# Designing a minibinder against glutathione peroxidase

The target was glutathione peroxidase from Astigmata.

Target sequence: MSEVENNTVTPNTAGDEKLEKKECEQQQDTTNGSQEITNGDSFKPEDYKSLYDFTVKDIDGNEVSLSKYEGKVVLVVNVASNCGFTKSNYQQLNELFDKYESRGFRVAAFPCNQFAGQEPGCDADIKEFAKKNNVKFDMYSKIDVNGSNAHPLYRWLKLKQRGIFGTQAIKWNFTKFLINKEGQPIKRYSPTTSPNSIESEFKSMLDPEKPSDDQPKPTSE

Starting binder sequence: DDEAERVRRIAFAAYEEESEDLSPRNRRRLRRAVERLLRRWLRGEITLDELERQFFRTIFEFKSQ

In silico complex, binder last:
């Protein structure tokens, strides 16, 4: 009988469950996540030159500057836990991240509940789901991507890269934006475009498999 | 008009790309579904946003057999 294992694991007691429950209730009260612009009327797209000008909240509620992606190729994706696309997208995004992280590939995932309510949980629930799916890429706090409360990042992305018929609105879960090493969105992919099908478009943009021996750019004027 | 021709051209370019892995029969069926969506939009029954959304749903349905 091997019932002695750490199924009852950490002696860290009831606090963890209560703490996550309270954090979850706070997130539900602020369903729009971290918005810089209230009421949406102060957004000016000319104030943002690149991805690096944005600050967002990560899945733990910490403010994060997206300048952390400087020099990286980034796939920005709106996600949801309860979508028919979820398992295949998370699996493929994990595989691409594992394969290309060392060459400067990153994934920035933004949960969103605006498509059929398929992300109803709070950030703690979303983090737990991501953990169960072995998500290794960056998860951010849940946001709106459409409407007057859309996060400034998504208002900017939609302006820079339109859907296939020229409209701005995000149409469903798992819409993808490819961001080059200068922080510019260069392409938008539909929800039905699998992450693996994008591989051929970003692979040539990545760092070489070995460190470059080139001298640093800031030598002189 | 010029917009209708442009939207149709884009829709069928996307259809060609997305249908490459479908059987010839299912490619033809998806094509007809795309044509029905375009006609609904041209008649004003759905908006351009709704056309784009239903276009993706239709492709998903055909690819997730």
């Amino acid at each position: 009988m091997s019932e002695v294992e750490n199924n009852t694991v950490t002696p860290n007691t009831a606090g963890d469950e209560k703490l996550e429950k309270k954090e979850c209730e706070q997130q539900q009260d602020t369903t729009n996540g971290s918005q810089e612009i209230t009421n949406g009327d102060s957004f000016k797209p000319e104030d943002y030159k690149s991805l690096y000008d944005f600050t967002v909240k990560d899945i733990d509620g910490n403010e994060v500057s997206l300048s952390k992606y400087e020099g990286k190729v980034v796939l920005v994706v709106n996600v949801a836990s309860n979508c028919g696309f979820t398992k295949s997208n998370y699996q493929q995004l994990n595989e691409l991240f594992d394969k290309y992280e060392s060459r400067g590939f990153r994934v920035a995932a933004f949960p969103c509940n605006q498509f059929a309510g398929q992300e109803p949980g709070c950030d703690a629930d979303i983090k737990e789901f991501a953990k169960k799916n072995n998500v290794k890429f960056d998860m951010y706090s849940k946001i709106d991507v459409n409407g007057s409360n859309a996060h400034p990042l998504y208002r900017w992305l939609k302006l820079k890269q339109r859907g296939i018929f020229g409209t701005q609105a995000i149409k469903w879960n798992f819409t993808k934006f490819l961001i080059n090493k200068e922080g510019q969105p260069i392409k938008r992919y539909s929800p039905t475009t699998s992450p693996n099908s994008i591989e051929s478009e970003f692979k040539s943009m990545l760092d070489p498999e070995k460190p470059s021996d080139d001298q640093p750019k800031p030598t002189s004027e | 008009d010029d917009e209708a021709e442009r939207v149709r051209r884009i829709a069928f370019a996307a259809y060609e790309e997305e249908s490459e892995d479908l059987s010839p029969r299912n490619r033809r069926r998806l094509r007809r579904a795309v044509e029905r969506l375009l006609r609904r939009w041209l008649r004003g029954e759905i908006t351009l946003d709704e056309l784009e959304r239903q276009f993706f749903r239709t492709i998903f349905e055909f690819k997730s057999q």

All structures and binding outcomes here were predicted by computer, and none was measured.

## Binder helices 1 and 3

Trial 1 combined Glu18→Phe in binder helix 1 with Leu48→Arg and Phe55→Thr in helix 3. The starting design, which served as the first reference (the best design so far), could not be placed reliably on the target, so its contacts were unknown. Against it, predicted binding was worse. The variant's placement was also uncertain, leaving the loss unexplained.

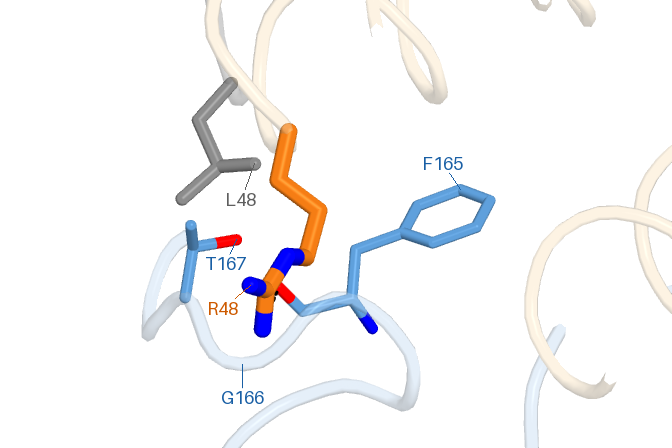
Leu48→Arg is shown with target Phe165, Gly166 and Thr167, with the old side chain gray, the new one orange and target residues blue. Only one of the repeated predictions is pictured each time, with dashes for its possible hydrogen bonds; some don't hold up in repeat predictions, and the text doesn't count them.

Trial 2 made Arg6→Met in helix 1 and Glu52→Lys and Arg53→Lys in helix 3, again without known contacts. The binder's modelled hold on the target was weaker. No dependable binding geometry emerged, and no single substitution could be blamed.

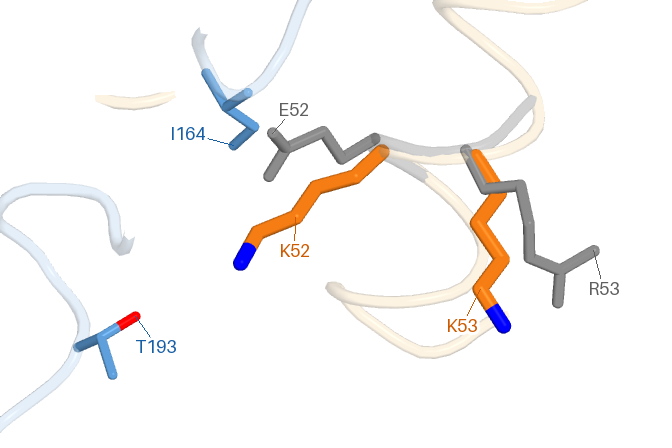
Glu52→Lys and Arg53→Lys are shown with target Ile164 and Thr193, with the old binder overlaid on the new pose.

Trial 3 changed helix 3 through Glu52→Tyr, Phe55→Val and Phe56→Arg. This variant was predicted to bind worse. Its position was too uncertain to suggest why.

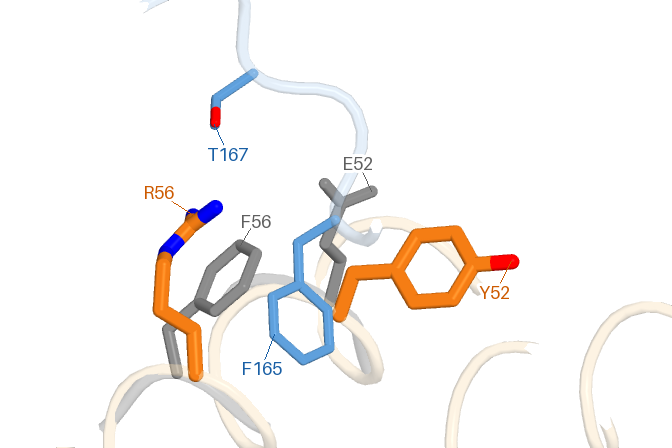
Glu52→Tyr and Phe56→Arg are shown with target Phe165 and Thr167, with the old binder overlaid on the new pose.

Trial 4 shortened an acidic side chain in helix 1 with Glu16→Asp. The prediction indicated little change in affinity. The binder still lacked a clear placement, and the starting design remained the reference.

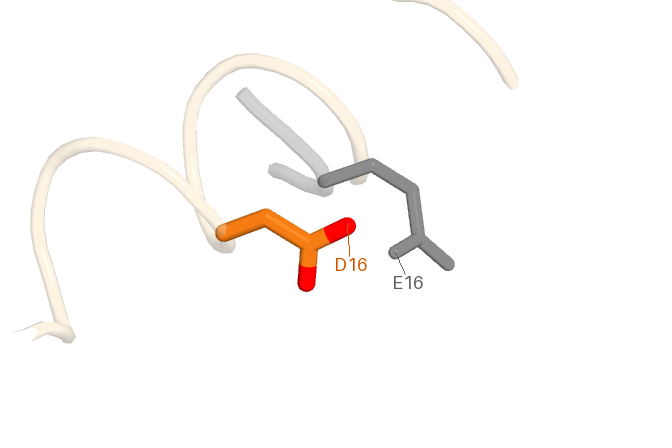
Glu16→Asp is shown with no target residue near enough to draw.

Trial 5, Arg57→Leu, replaced a charged helix 3 residue, whose partners were unknown, with a hydrophobic one. Predicted binding was far better, and this variant became the reference. The binder now took a well-defined position, with Leu57 against target Trp172. Leucine probably suited the broad indole ring because it could cover it without burying a charge.

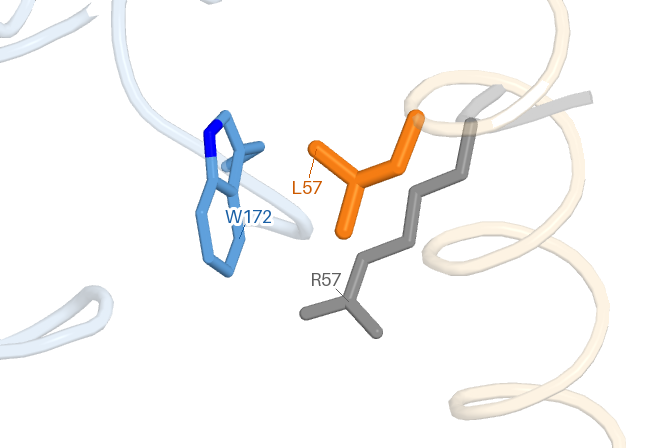
Arg57→Leu is shown with target Trp172.

## The target loops around Thr192 and Phe165

Trial 6 made Glu18→His in helix 1, where the glutamate had hydrogen-bonded to target Thr192. The computed hold was weaker. Histidine also bonded to Thr192 and rested against it, and binder Glu52 gained hydrogen bonds to target Thr167 and the Phe165 backbone. Binder Arg53, however, lost contact with target Trp172, which may have outweighed those gains.

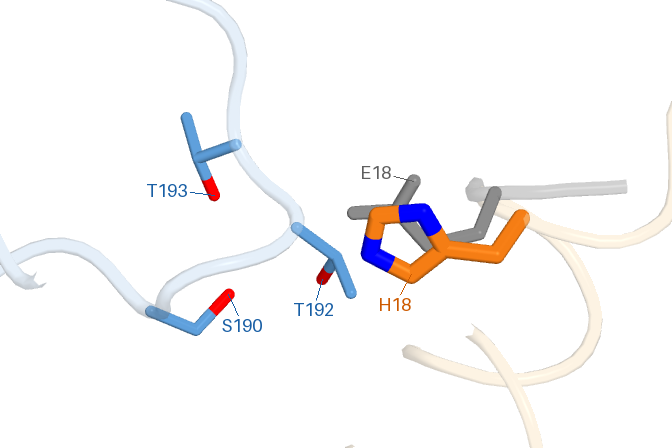
Glu18→His is shown with target Ser190, Thr192 and Thr193.

Trial 7, Leu48→Met, altered a helix 3 residue lying against target Phe165 and Thr167. The variant was expected to bind far worse. Methionine kept the same partners, while binder Ile59 lost contact with target Thr192. Exchanging a branched side chain for a longer, flexible one may have shifted the helix, although the contacts hardly explained so large a loss.

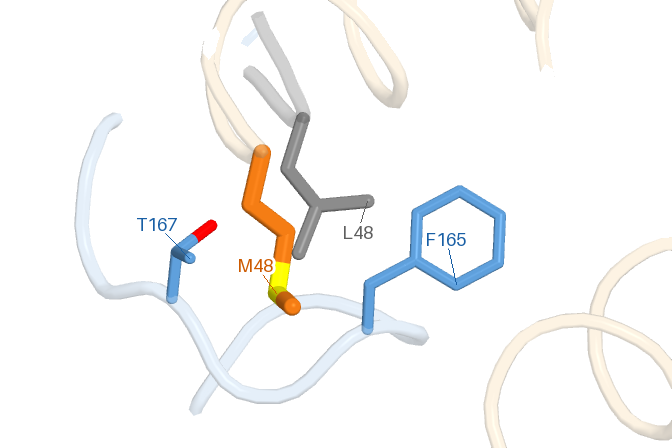
Leu48→Met is shown with target Phe165 and Thr167.

Trial 8 paired Leu22→Met, at a binder loop position with no lasting target contact, with Phe60→Leu in helix 3, where the ring had touched target Gly84 and Phe85. The prediction pointed to an affinity gain, and both substitutions entered the reference.

Met22 found no regular partner, whereas Leu60 nestled among target Phe85, Pro191 and Thr192. Binder Phe56 reached target Lys171, and hydrogen bonds formed from binder Glu52 to target Thr167 and from binder Lys63 to the target's Thr192 backbone. The smaller leucine perhaps let the helix settle closer, but neither substitution was tested alone.

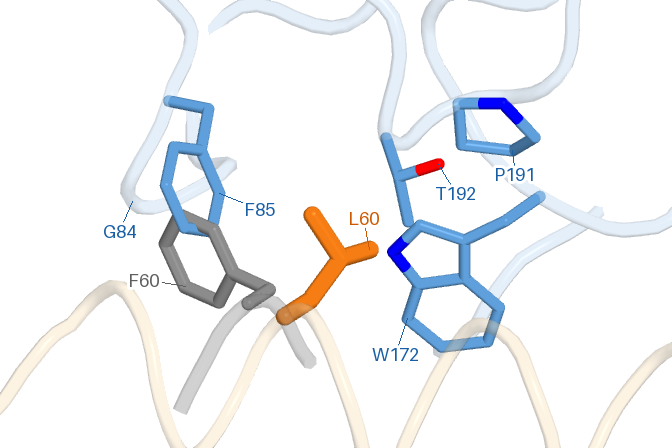
Phe60→Leu is shown with target Gly84, Phe85, Trp172, Pro191 and Thr192.

## The middle of helix 3 and target Lys171

Trial 9 made Phe56→Leu, removing a ring that had contacted target Ile164, Lys171, Ser190, Pro191 and Thr192. Computed binding was better than in the reference, so the substitution was carried forward. Leu56 retained Lys171, Ser190 and Thr192, and neighbouring binder Phe55 now met target Phe165. Less bulk here may have allowed those aromatic rings to come together.

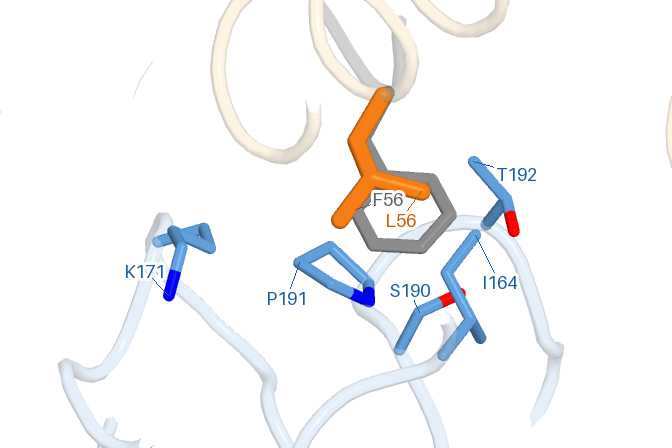
Phe56→Leu is shown with target Ile164, Lys171, Ser190, Pro191 and Thr192.

Trial 10 was Glu52→Asp. The glutamate had lain against target Gly163, Ile164, Phe165 and Lys171, hydrogen-bonding to Thr167 and to the backbone of Ile164 and Phe165. The binder's predicted hold was far weaker.

Aspartate still touched Phe165 and formed a salt bridge with Lys171, but made none of those hydrogen bonds. Nearby contacts rearranged: binder Asp49 bonded to target Thr167, binder Leu51 left target Phe165, and binder Leu56 exchanged target Ser190 for Trp172 and Pro191. Since the charge was unchanged, the likely problem was reach, aspartate being one methylene shorter.

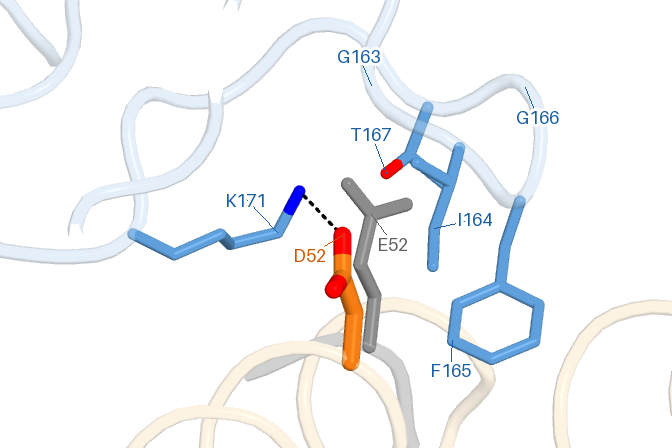
Glu52→Asp is shown with target Gly163 through Thr167 and Lys171.

## Binder positions around target Thr192

Trial 11 combined Ala14→Val and Glu18→His in helix 1 with Lys63→Met in helix 3. Ala14 had no persistent target contact, Glu18 hydrogen-bonded to target Thr192, and Lys63 only grazed that threonine. The variant was predicted to bind better and became the reference.

His18 and Met63 both leaned on Thr192, with the histidine bonding to its backbone. Val14 gained no stable partner, and binder Leu56 reached target Ile164. Methionine may have suited the threonine's methyl group, but credit could not be assigned. Glu18→His alone had been unfavorable earlier, so either its effect depended on context or its companions compensated.

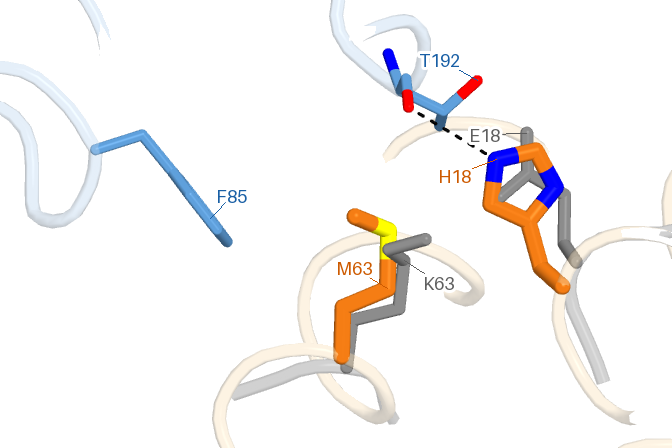
Glu18→His and Lys63→Met are shown with target Phe85 and Thr192.

Trial 12 joined Asp2→Ala, at a helix 1 position without sustained target contact, to Ile59→Val, at a helix 3 position touching target Thr192. The calculation suggested about equal affinity, and the reference stayed. Ala2 remained unengaged and Val59 still touched Thr192, although binder His18 lost its backbone hydrogen bond there. A smaller branched side chain seemed tolerable, at least in this pairing.

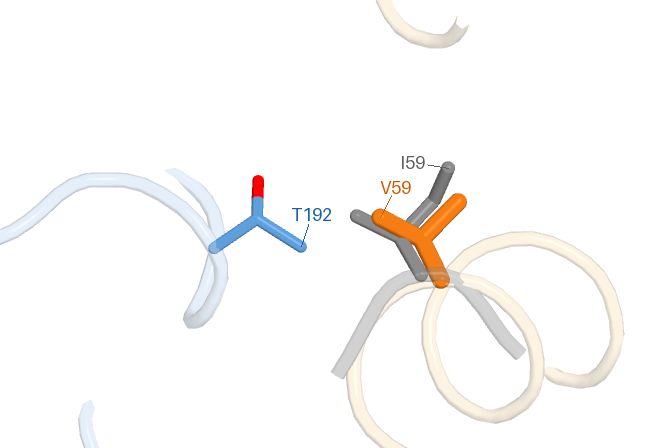
Ile59→Val is shown with target Thr192.

## The target loop from Gly163 to Thr167

Trial 13 made Phe55→Val and Ile59→Leu. Phe55 had covered target Ile164 and Phe165, and Ile59 had touched target Thr192. Relative to the reference, modelled binding was worse.

Leu59 kept its partner, but Val55 only brushed Phe165. Binder Leu56 lost target Ile164 and binder His18 lost its hydrogen bond, while binder Glu52 gained a salt bridge to target Lys171. Valine was plausibly too small for this hydrophobic patch, though Leu59 may have contributed.

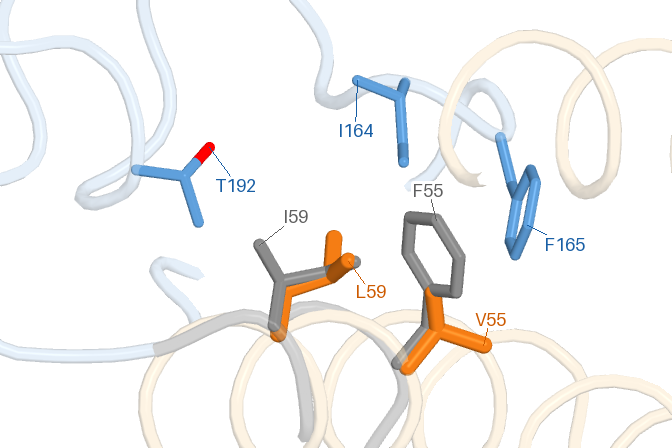
Phe55→Val and Ile59→Leu are shown with target Ile164, Phe165 and Thr192.

Trial 14, Leu51→Trp, enlarged a helix 3 residue resting on target Phe165. The expected hold was far weaker. Tryptophan still touched Phe165, but binder Glu52 lost its bond to that residue's backbone, and binder Phe55 and Leu56 parted from target Ile164. The bulky indole probably pushed the loop out of place.

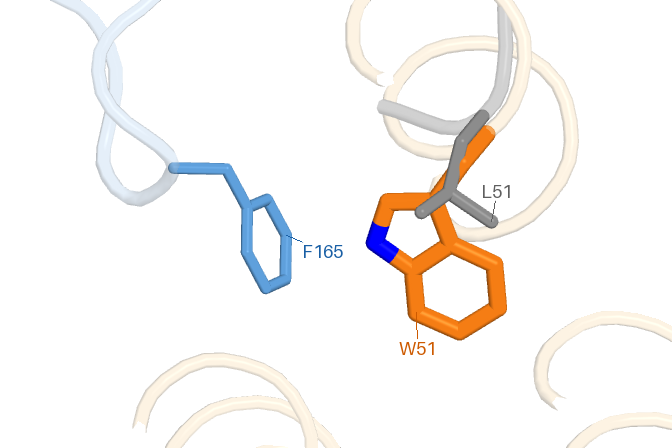
Leu51→Trp is shown with target Phe165.

Trial 15 made Glu52→Tyr alone, replacing the glutamate that fitted between target Gly163, Ile164, Phe165 and Lys171 and bonded to the loop backbone and Thr167. The variant was predicted to bind far worse. It could no longer be placed reliably, so tyrosine's contacts were unknown. Together with the aspartate result, this suggested that the site needed a carboxylate at glutamate's length.

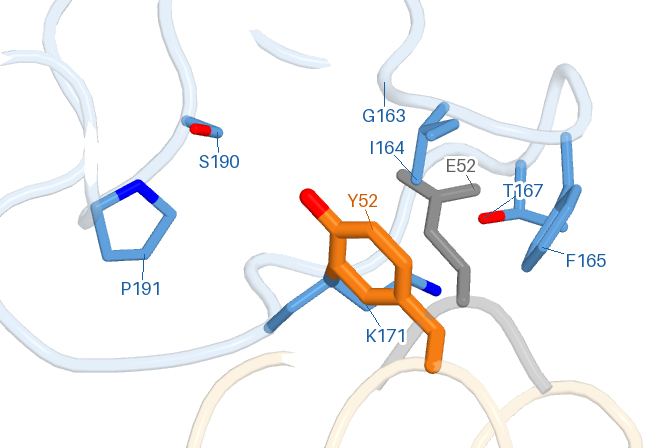
Glu52→Tyr is shown with target Gly163, Ile164, Phe165, Thr167 and Lys171.

## The whole interface

The best design came from trial 11 and was predicted to bind far better than the start, with a confidently modelled interface. It carried Ala14→Val, Glu18→His, Leu22→Met, Phe56→Leu, Arg57→Leu, Phe60→Leu and Lys63→Met.

Final binder sequence: DDEAERVRRIAFAVYEEHSEDMSPRNRRRLRRAVERLLRRWLRGEITLDELERQFLLTILEFMSQ

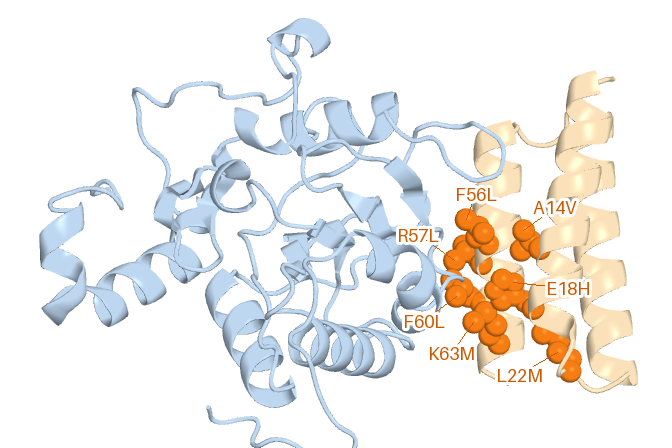
The final complex is shown with the target pale blue, the binder pale orange and side chains that differ from the start as orange spheres.

The predictions favored a largely hydrophobic face of helix 3 laid across the target's loops, supported by helix 1. Binder Val7, Ile10, Ala11, Leu48, Leu51 and Phe55 surrounded target Phe165, while binder Glu52 supplied hydrogen bonds to the same loop. Binder Arg6 also bonded to that loop's backbone, and binder Asp49 formed a salt bridge with target Lys171.

Further along the binder, the predictions favored leucine at position 57 against target Trp172, and leucine over phenylalanine at 56. Binder His18, Ile59, Leu60 and Met63 gathered around target Thr192, though support for the substitutions there came only from combinations.

The changes to avoid, by these predictions, were shortening Glu52 or making it aromatic, placing methionine at 48 or tryptophan at 51, and probably shrinking Phe55. Overall, they favored moderately sized nonpolar side chains around a glutamate long enough to reach the target's backbone.